Mutations in a minibinder against an Actinoplanes lectin domain protein

The target was a ricin B lectin domain-containing protein from Actinoplanes, possibly a single domain of it.

Target sequence: MRSIFRWFAVLVASALGAAVGPLPASAQASQNLWNAKSDWCLESQNQANVEVFMSECISGQREQKWVLVPAAGGHPNDYLIKPENDTGLCLDQHYSTSGPTTLLRAWQCTGVLNQRWIISVGPTANTIMNARSVWCLDQSHADNNTVPTSTVVAWPRCHLQDNQQWFNGVR

Starting minibinder sequence: MTTTDYTAPDNVTVEIREDGDRREATVTFKTADGDTTVTLSDDRFVLNEGDDGDQALLAVWLDDEPIPRAFTLTRA

Computed backbone of the complex, before any changes:
């Protein structure tokens, strides 16, 4: 318990523990994930099998807080993305019998690959890619890609436009 | 046949070679002991070219590992 406090966080999230790229695993603070195009935050209702969505960021709102937990296996930048008030939930890309779908939800953490997310550092912001499908986290925009919506998906083509770019930290 | 070169911030370079409908990725890692190069056939990587033409996202499956490594690349 108290020993984690002695392992000082050295990275972006001012938290304790070991790092990916190099974030410490055991000391990851709760943080926002927000879209570079809209400045909206990823949000969950903290319920299994409930679709996650985008909302305007609200300072201190717990449903917009996530913990990035390095996934097992030693791969750099490979994470579970877990709601702050997690009772064993992970961000999960839905797979049907015919393959991945665009649907994102909170789901019980089972160690499956579609609950693992690879965060690749870019020049200004990061991509968040599903480790199984290699599809990218994407906030949908309406009206010829000009108006943000609440819809967030795993999108099959990583086109790297700003609606597929993400920041993490405190908003 | 075409060849496209990329760099990444972590001392990684990538060359994509296209020959007809076949693609290969040659990934060079700079390590403390020198450079290590691996050439991957098209079934071992996914390349997503960004819409602006300057960037790409490369996913590569090394060895028998079930998940890829990913690199955000910039055209050289």

All structures and binding effects described here were predicted by computation, and none was measured experimentally.

1. N48L with A70S sharply decreased predicted affinity relative to the starting design, which remained the reference, or best design so far. On binder strand 5, Asn48 had rested against target Cys158 and hydrogen-bonded to its backbone, while binder Ala70 had only grazed the target. A leucine side chain cannot form that bond, but the variant could not be placed reliably, so the cause was uncertain.

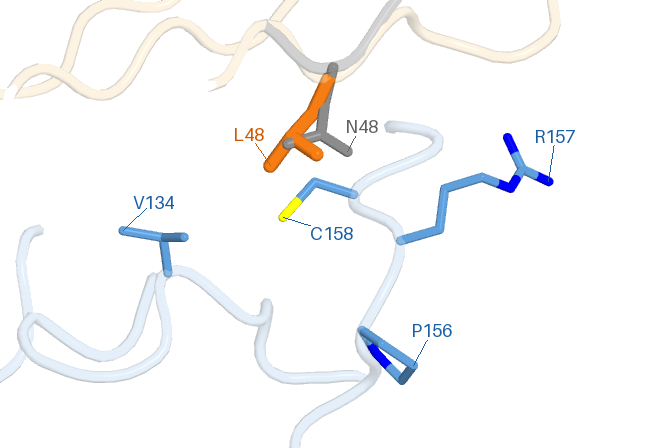
N48L, overlaid on the reference pose, with the old side chain gray, the new one orange and target Val134, Pro156, Arg157 and Cys158 blue. Dashes in these pictures mark polar contacts in a single prediction; the text counts only contacts that most of the models share.

2. Predicted affinity increased with D10G and I67F, and both mutations entered the reference. In a binder loop, Ile67 had touched target His75, Asp78, Leu113 and Ala131; the phenylalanine lay against target Leu113 and Arg116. An aromatic ring may suit a leucine and the flat end of an arginine. Binder position 10 made no stable target contact, although an indirect contribution from glycine could not be excluded.

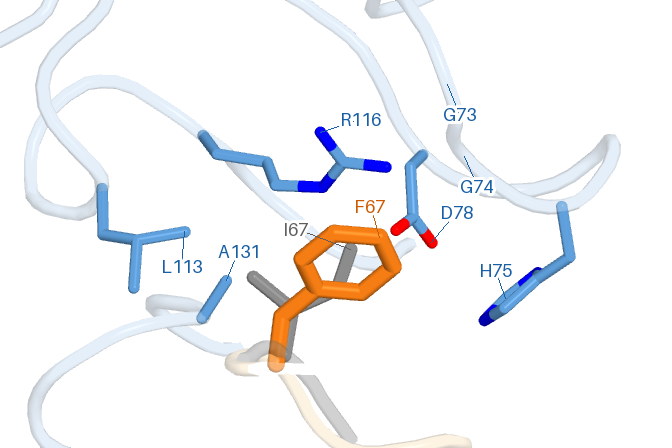
I67F among target His75, Asp78, Leu113, Arg116 and Ala131.

3. N48P and E49A were expected to reduce affinity greatly and were discarded. Binder Asn48 had bonded to the backbone of target Cys158, while binder Glu49 had only brushed target Arg157 through His159. No dependable binding arrangement emerged. Proline lacks both asparagine's side-chain amide and a backbone NH, so it may have removed that bond and distorted strand 5.

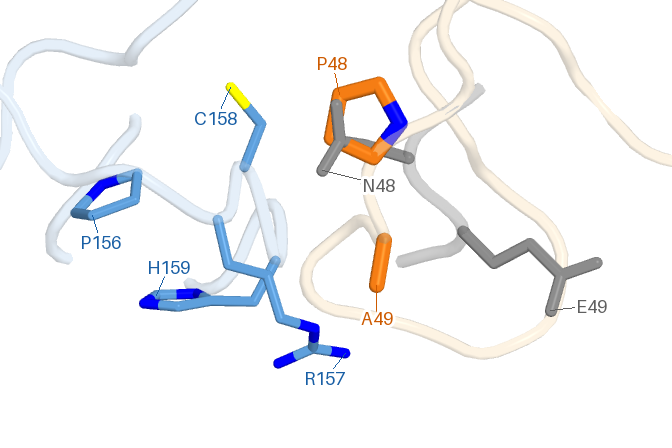
N48P and E49A, overlaid on the reference pose, beside target Pro156 through His159.

4. F67W with R69E left predicted affinity essentially unchanged, and the reference stood. Binder Trp67 kept the contacts with target Leu113 and Arg116 and added Gly73 and His75. Binder Arg69 had leaned on that histidine, which the glutamate scarcely reached, and binder Val38 gained contact with target Phe5. Gains and losses may have cancelled, or both mutations may have mattered little.

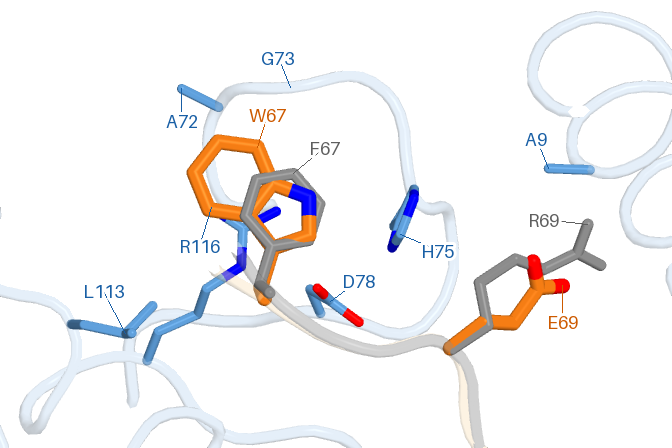
F67W and R69E near target His75, Leu113 and Arg116, with the old binder overlaid on the new pose.

5. A large decrease in predicted affinity followed D51P and F67L, and neither was kept. Binder loop residue Asp51 had formed a salt bridge with target Arg157, a backbone hydrogen bond with His159 and a hydrogen bond with Gln161. Proline, lacking both charge and a backbone NH, merely touched Gln161. Because binder Leu67 still reached target Leu113 and Arg116, the lost polar network seemed the likelier cause.

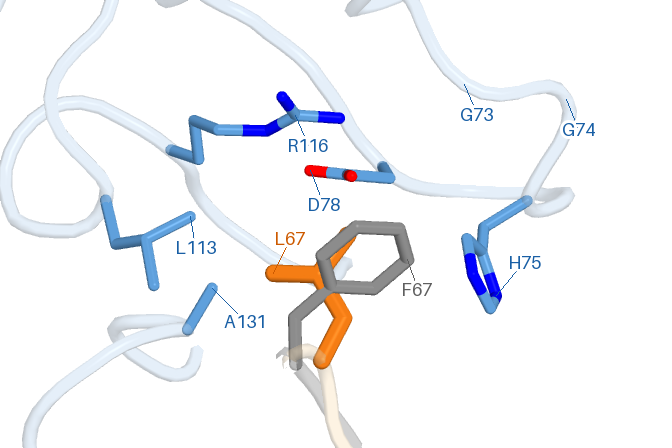
F67L with target His75, Leu113, Arg116 and Ala131.

6. F67E and P68L lowered predicted affinity steeply and were rejected. Binder Glu67 exchanged the ring's packing for a salt bridge with target Arg116, but brought its negative charge close to target Asp78. Binder Leu68 kept proline's contacts with target Ile118 and Ala131 and added others, yet the binder shifted. Charge repulsion or a loop loosened by losing proline could have been responsible.

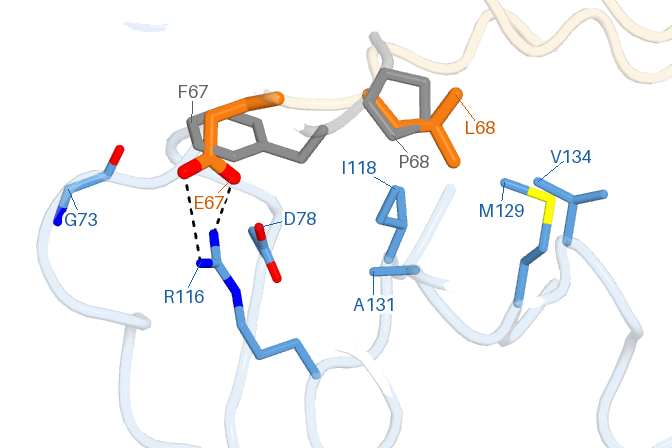
F67E and P68L near target Asp78, Arg116, Ile118 and Ala131, with the old binder overlaid on the new pose.

7. The reversion G10D, combined with Q55E, was expected to reduce affinity, so the reference was retained. Binder position 10 still had no persistent partner, and Glu55 on binder strand 6 lay against target Pro123 as glutamine had. Both mutations added negative charge, but the contacts did not explain the result.

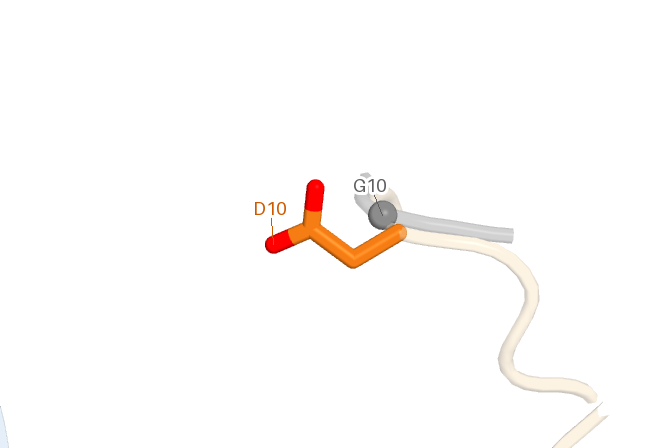
G10D, with no target residue near enough to be drawn.

8. N48F with Q55T increased predicted affinity, and both were carried forward in a new reference. Binder Phe48 gave up asparagine's hydrogen bond but lay against target Arg157 as well as Cys158. The shorter binder Thr55 left target Pro123 and only skimmed Leu160. Elsewhere, binder Thr72 gained hydrogen bonds to target Ser120 and contact with Gly122, while binder Val46 and Leu57 lost target Val134 and Met129, respectively. The ring's packing and the new bonds plausibly outweighed these losses, though neither mutation was tested alone.

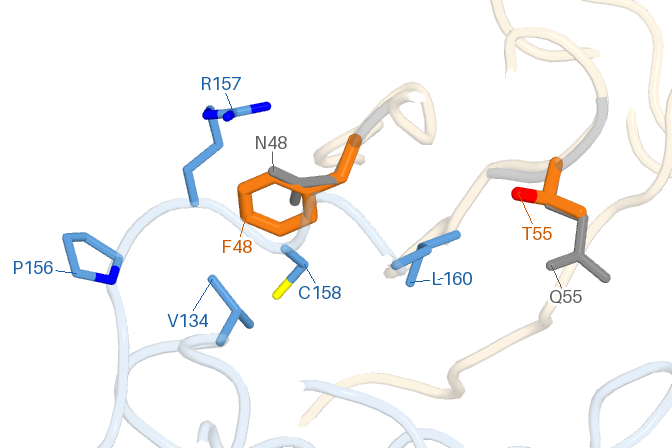
N48F and Q55T near target Arg157, Cys158 and Leu160, with the old binder overlaid on the new pose.

9. Predicted affinity fell sharply with F67T and T72Q, which were dropped. In the reference, binder Phe67 had covered target His75, Leu113 and Arg116, and Thr72 had tied binder strand 7 to target Ser120. The variant had no trustworthy placement. A small side chain in place of the ring, and a longer one in place of threonine, may have disturbed both attachments.

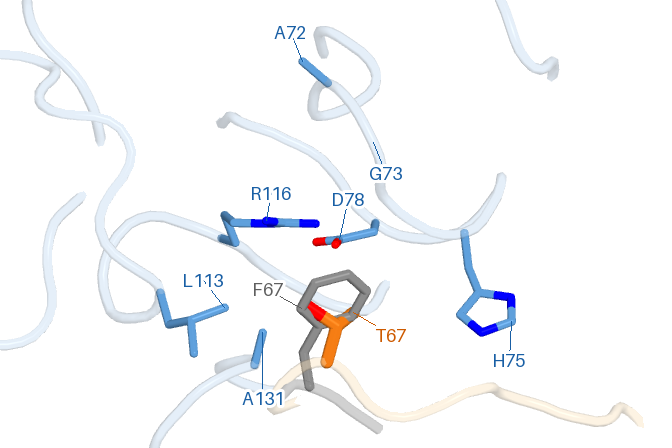
F67T with target His75, Asp78, Leu113 and Arg116.

10. A56F and F71E were expected to reduce affinity substantially and were not adopted. Both original residues had made only glancing target contacts. Binder Phe56 remained marginal to target Leu160, while binder Glu71 met target Ala15. The binder moved, trading hydrogen bonds at target His75 and losing a backbone bond to Ser120. The original Phe71 may have supported the binder's own fold, a role poorly suited to a charge.

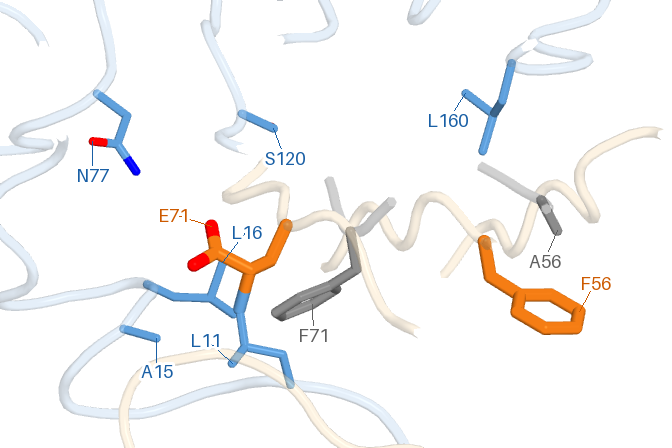
A56F and F71E with target Ala15, Leu16, Ser120 and Leu160.

11. F48M with R69F produced a large drop in predicted affinity, leaving the reference in place. Binder Met48 kept target Cys158 but lost Arg157. Binder Phe69 extended beyond target His75 onto Pro76 and the helical Ala9, Val12 and Ala13. Meanwhile, binder Ala59 lost target Met129, and hydrogen bonds to target His75 and Ser120 disappeared. The added hydrophobic contact apparently could not compensate.

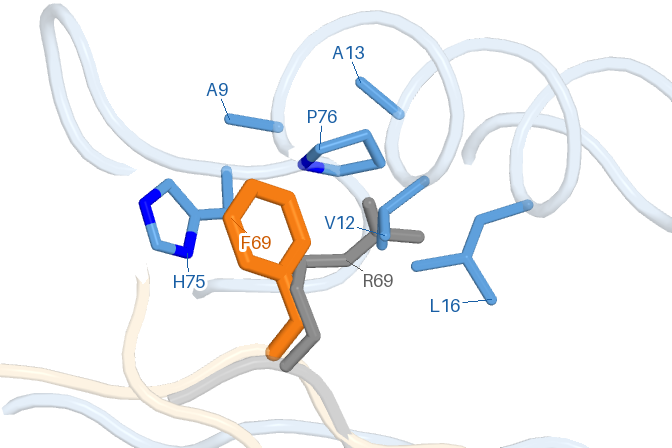
R69F beside target Ala9, Val12, Ala13, His75 and Pro76.

12. With F67H and P68M, predicted affinity decreased greatly, and both were set aside. Binder His67 retained target Leu113 and hydrogen-bonded to Arg116, but no longer touched His75. Binder Met68 reached target Met129 and Val134, giving up proline's contact with Ile118 and backbone bond to His75. Neighbouring binder residues Asp63 and Pro66 also lost contacts, suggesting that the whole loop fitted less well.

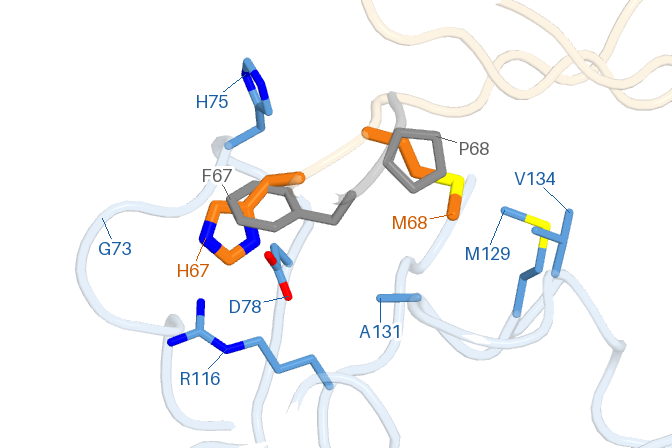
F67H and P68M among target His75, Arg116, Met129 and Val134.

13. V38F and D64E made no appreciable difference to predicted affinity and were not retained. Val38 on binder strand 4 had touched target Phe5, whereas the phenylalanine found no lasting partner. Binder loop position 64 had none with either acidic residue. The contact with target Phe5 therefore appeared dispensable.

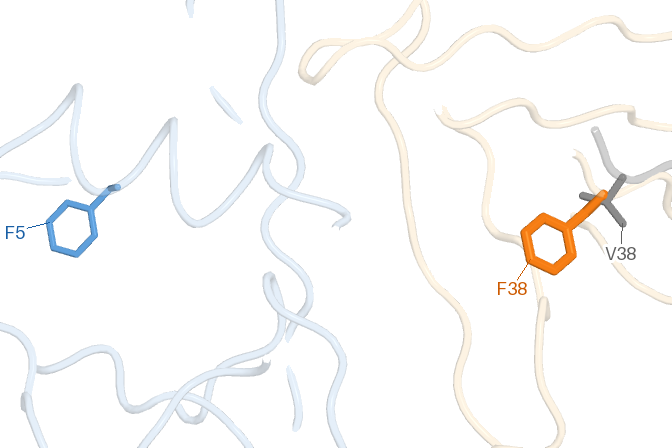
V38F with target Phe5.

14. E49G together with L62N was expected to reduce affinity severely, and the reference held. Binder Gly49, like the glutamate, only grazed the target. Binder Leu62 had brushed target Phe5, while the asparagine settled against Phe8. Binder Asp63 and Pro68 lost their hydrogen bonds to target His75, although binder Glu65 gained one. This loop rearrangement, or glycine's poor tendency to form strands, may have accounted for the decrease.

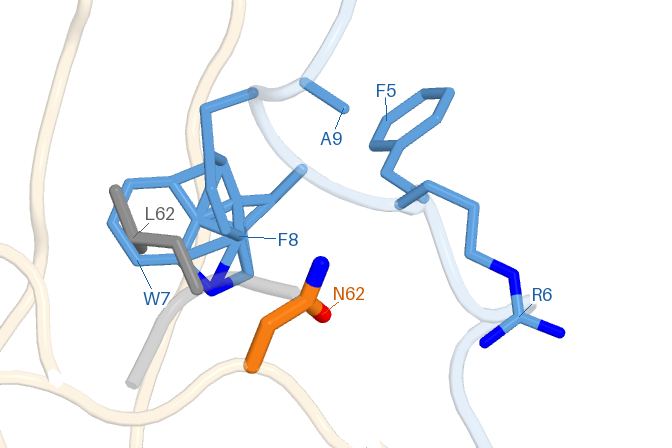
L62N beside target Phe5 through Ala9.

15. Predicted affinity decreased with L62Y and R69L, so neither was carried forward. Binder Tyr62 reached target Phe8 and Ala9 and hydrogen-bonded to His75, while binder Leu69 added target Val12 and Leu16 to the arginine's His75 contact. However, binder Thr72 lost its bonds to target Ser120, which instead bonded to the backbone of binder Ala70. Engaging the target helix may have cost strand 7 a more favorable alignment.

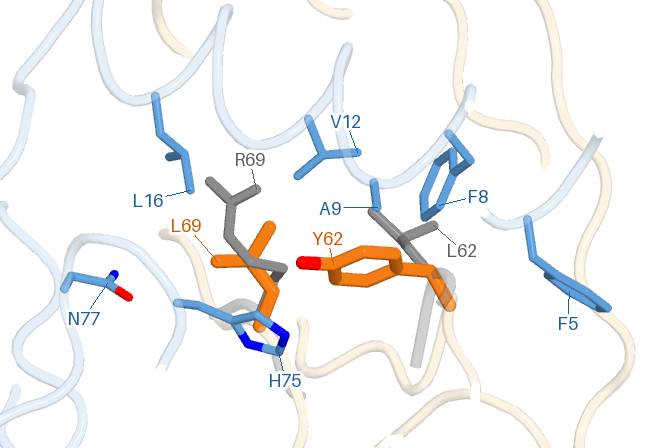
L62Y and R69L with target Phe8, Ala9, Val12, Leu16 and His75.

16. L62M and P68I strongly decreased predicted affinity and were discarded. Binder Met62 had no consistent target contact. Binder Ile68 preserved proline's packing against target Ile118 and Ala131, but not its backbone bond to His75. The binder shifted, and its Phe67 left target Leu113 and Arg116. Proline's rigidity may have been positioning the adjacent ring.

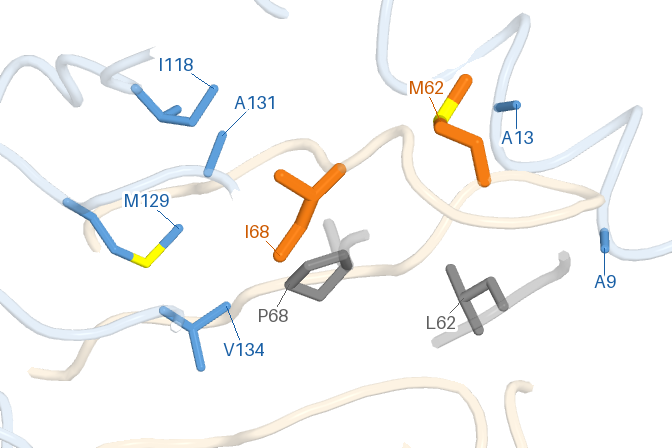
L62M and P68I with target Ala9, Ile118, Met129 and Ala131.

17. F67W paired with A70T was expected to reduce affinity greatly, and the reference was unchanged. Binder Trp67 kept the phenylalanine's partners, added target Gly73 and Gly74, and hydrogen-bonded to His75. Binder Thr70 stayed on target Ile118 and bonded to Ser120. Farther away, binder Asp51, Leu57 and Ala59 lost packing against target His159, Cys158 and Met129, respectively, although other contacts formed. Since tryptophan had been tolerated in trial 4, the bulkier threonine was the likelier cause, though the backgrounds differed.

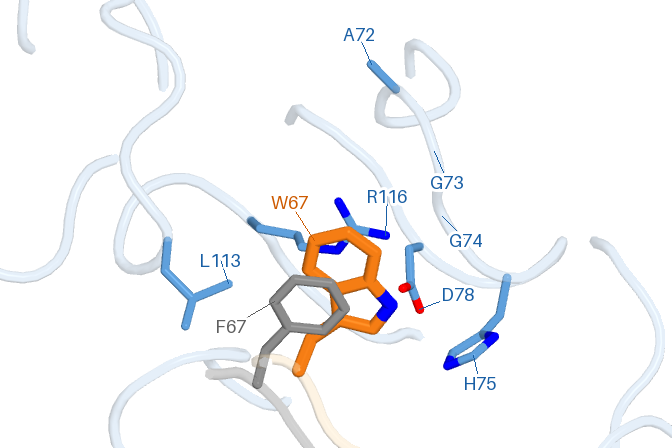
F67W among target Gly73, Gly74, His75, Leu113 and Arg116.

The best design overall was the reference established in trial 8. It carried D10G, N48F, Q55T and I67F, which together were expected to enhance affinity greatly over the starting design.

Final minibinder sequence: MTTTDYTAPGNVTVEIREDGDRREATVTFKTADGDTTVTLSDDRFVLFEGDDGDTALLAVWLDDEPFPRAFTLTRA

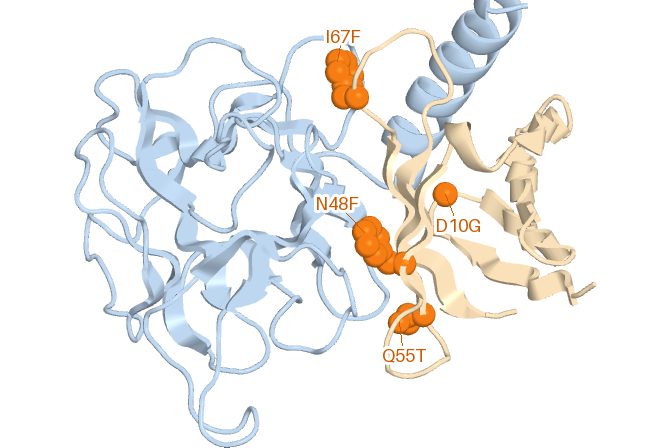
The whole final complex, with the target pale blue, the binder pale orange and the side chains that differ from the start as orange spheres.

Because mutations always came in pairs, preferences at single positions remained inferences. The predictions favored phenylalanine at two separate binder sites: position 48, against target Arg157 and Cys158, and position 67, against target His75, Leu113 and Arg116. They also favored keeping binder Asp51 for its salt bridge and hydrogen bonds, a rigid Pro68 over target Ile118 and Ala131, a small alanine at binder position 70, and binder Thr72 for bonding to target Ser120. Binder Leu57, Ala59 and Trp61 supplied hydrophobic contact with target Leu160, Met129 and Val134, respectively, but were never varied.

The predictions disfavored variants with leucine, methionine or proline at binder position 48, smaller or charged residues at 67, proline at 51, or any tested replacement of Pro68. Variants with glycine at binder position 49 or glutamate at 71 also fared poorly, although those strand positions scarcely met the target. Extra contact with the target's N-terminal helix never came with higher predicted affinity. The favored binder had both phenylalanine rings seated and its polar bonds to target His75, Ser120 and the Arg157 to Gln161 loop intact.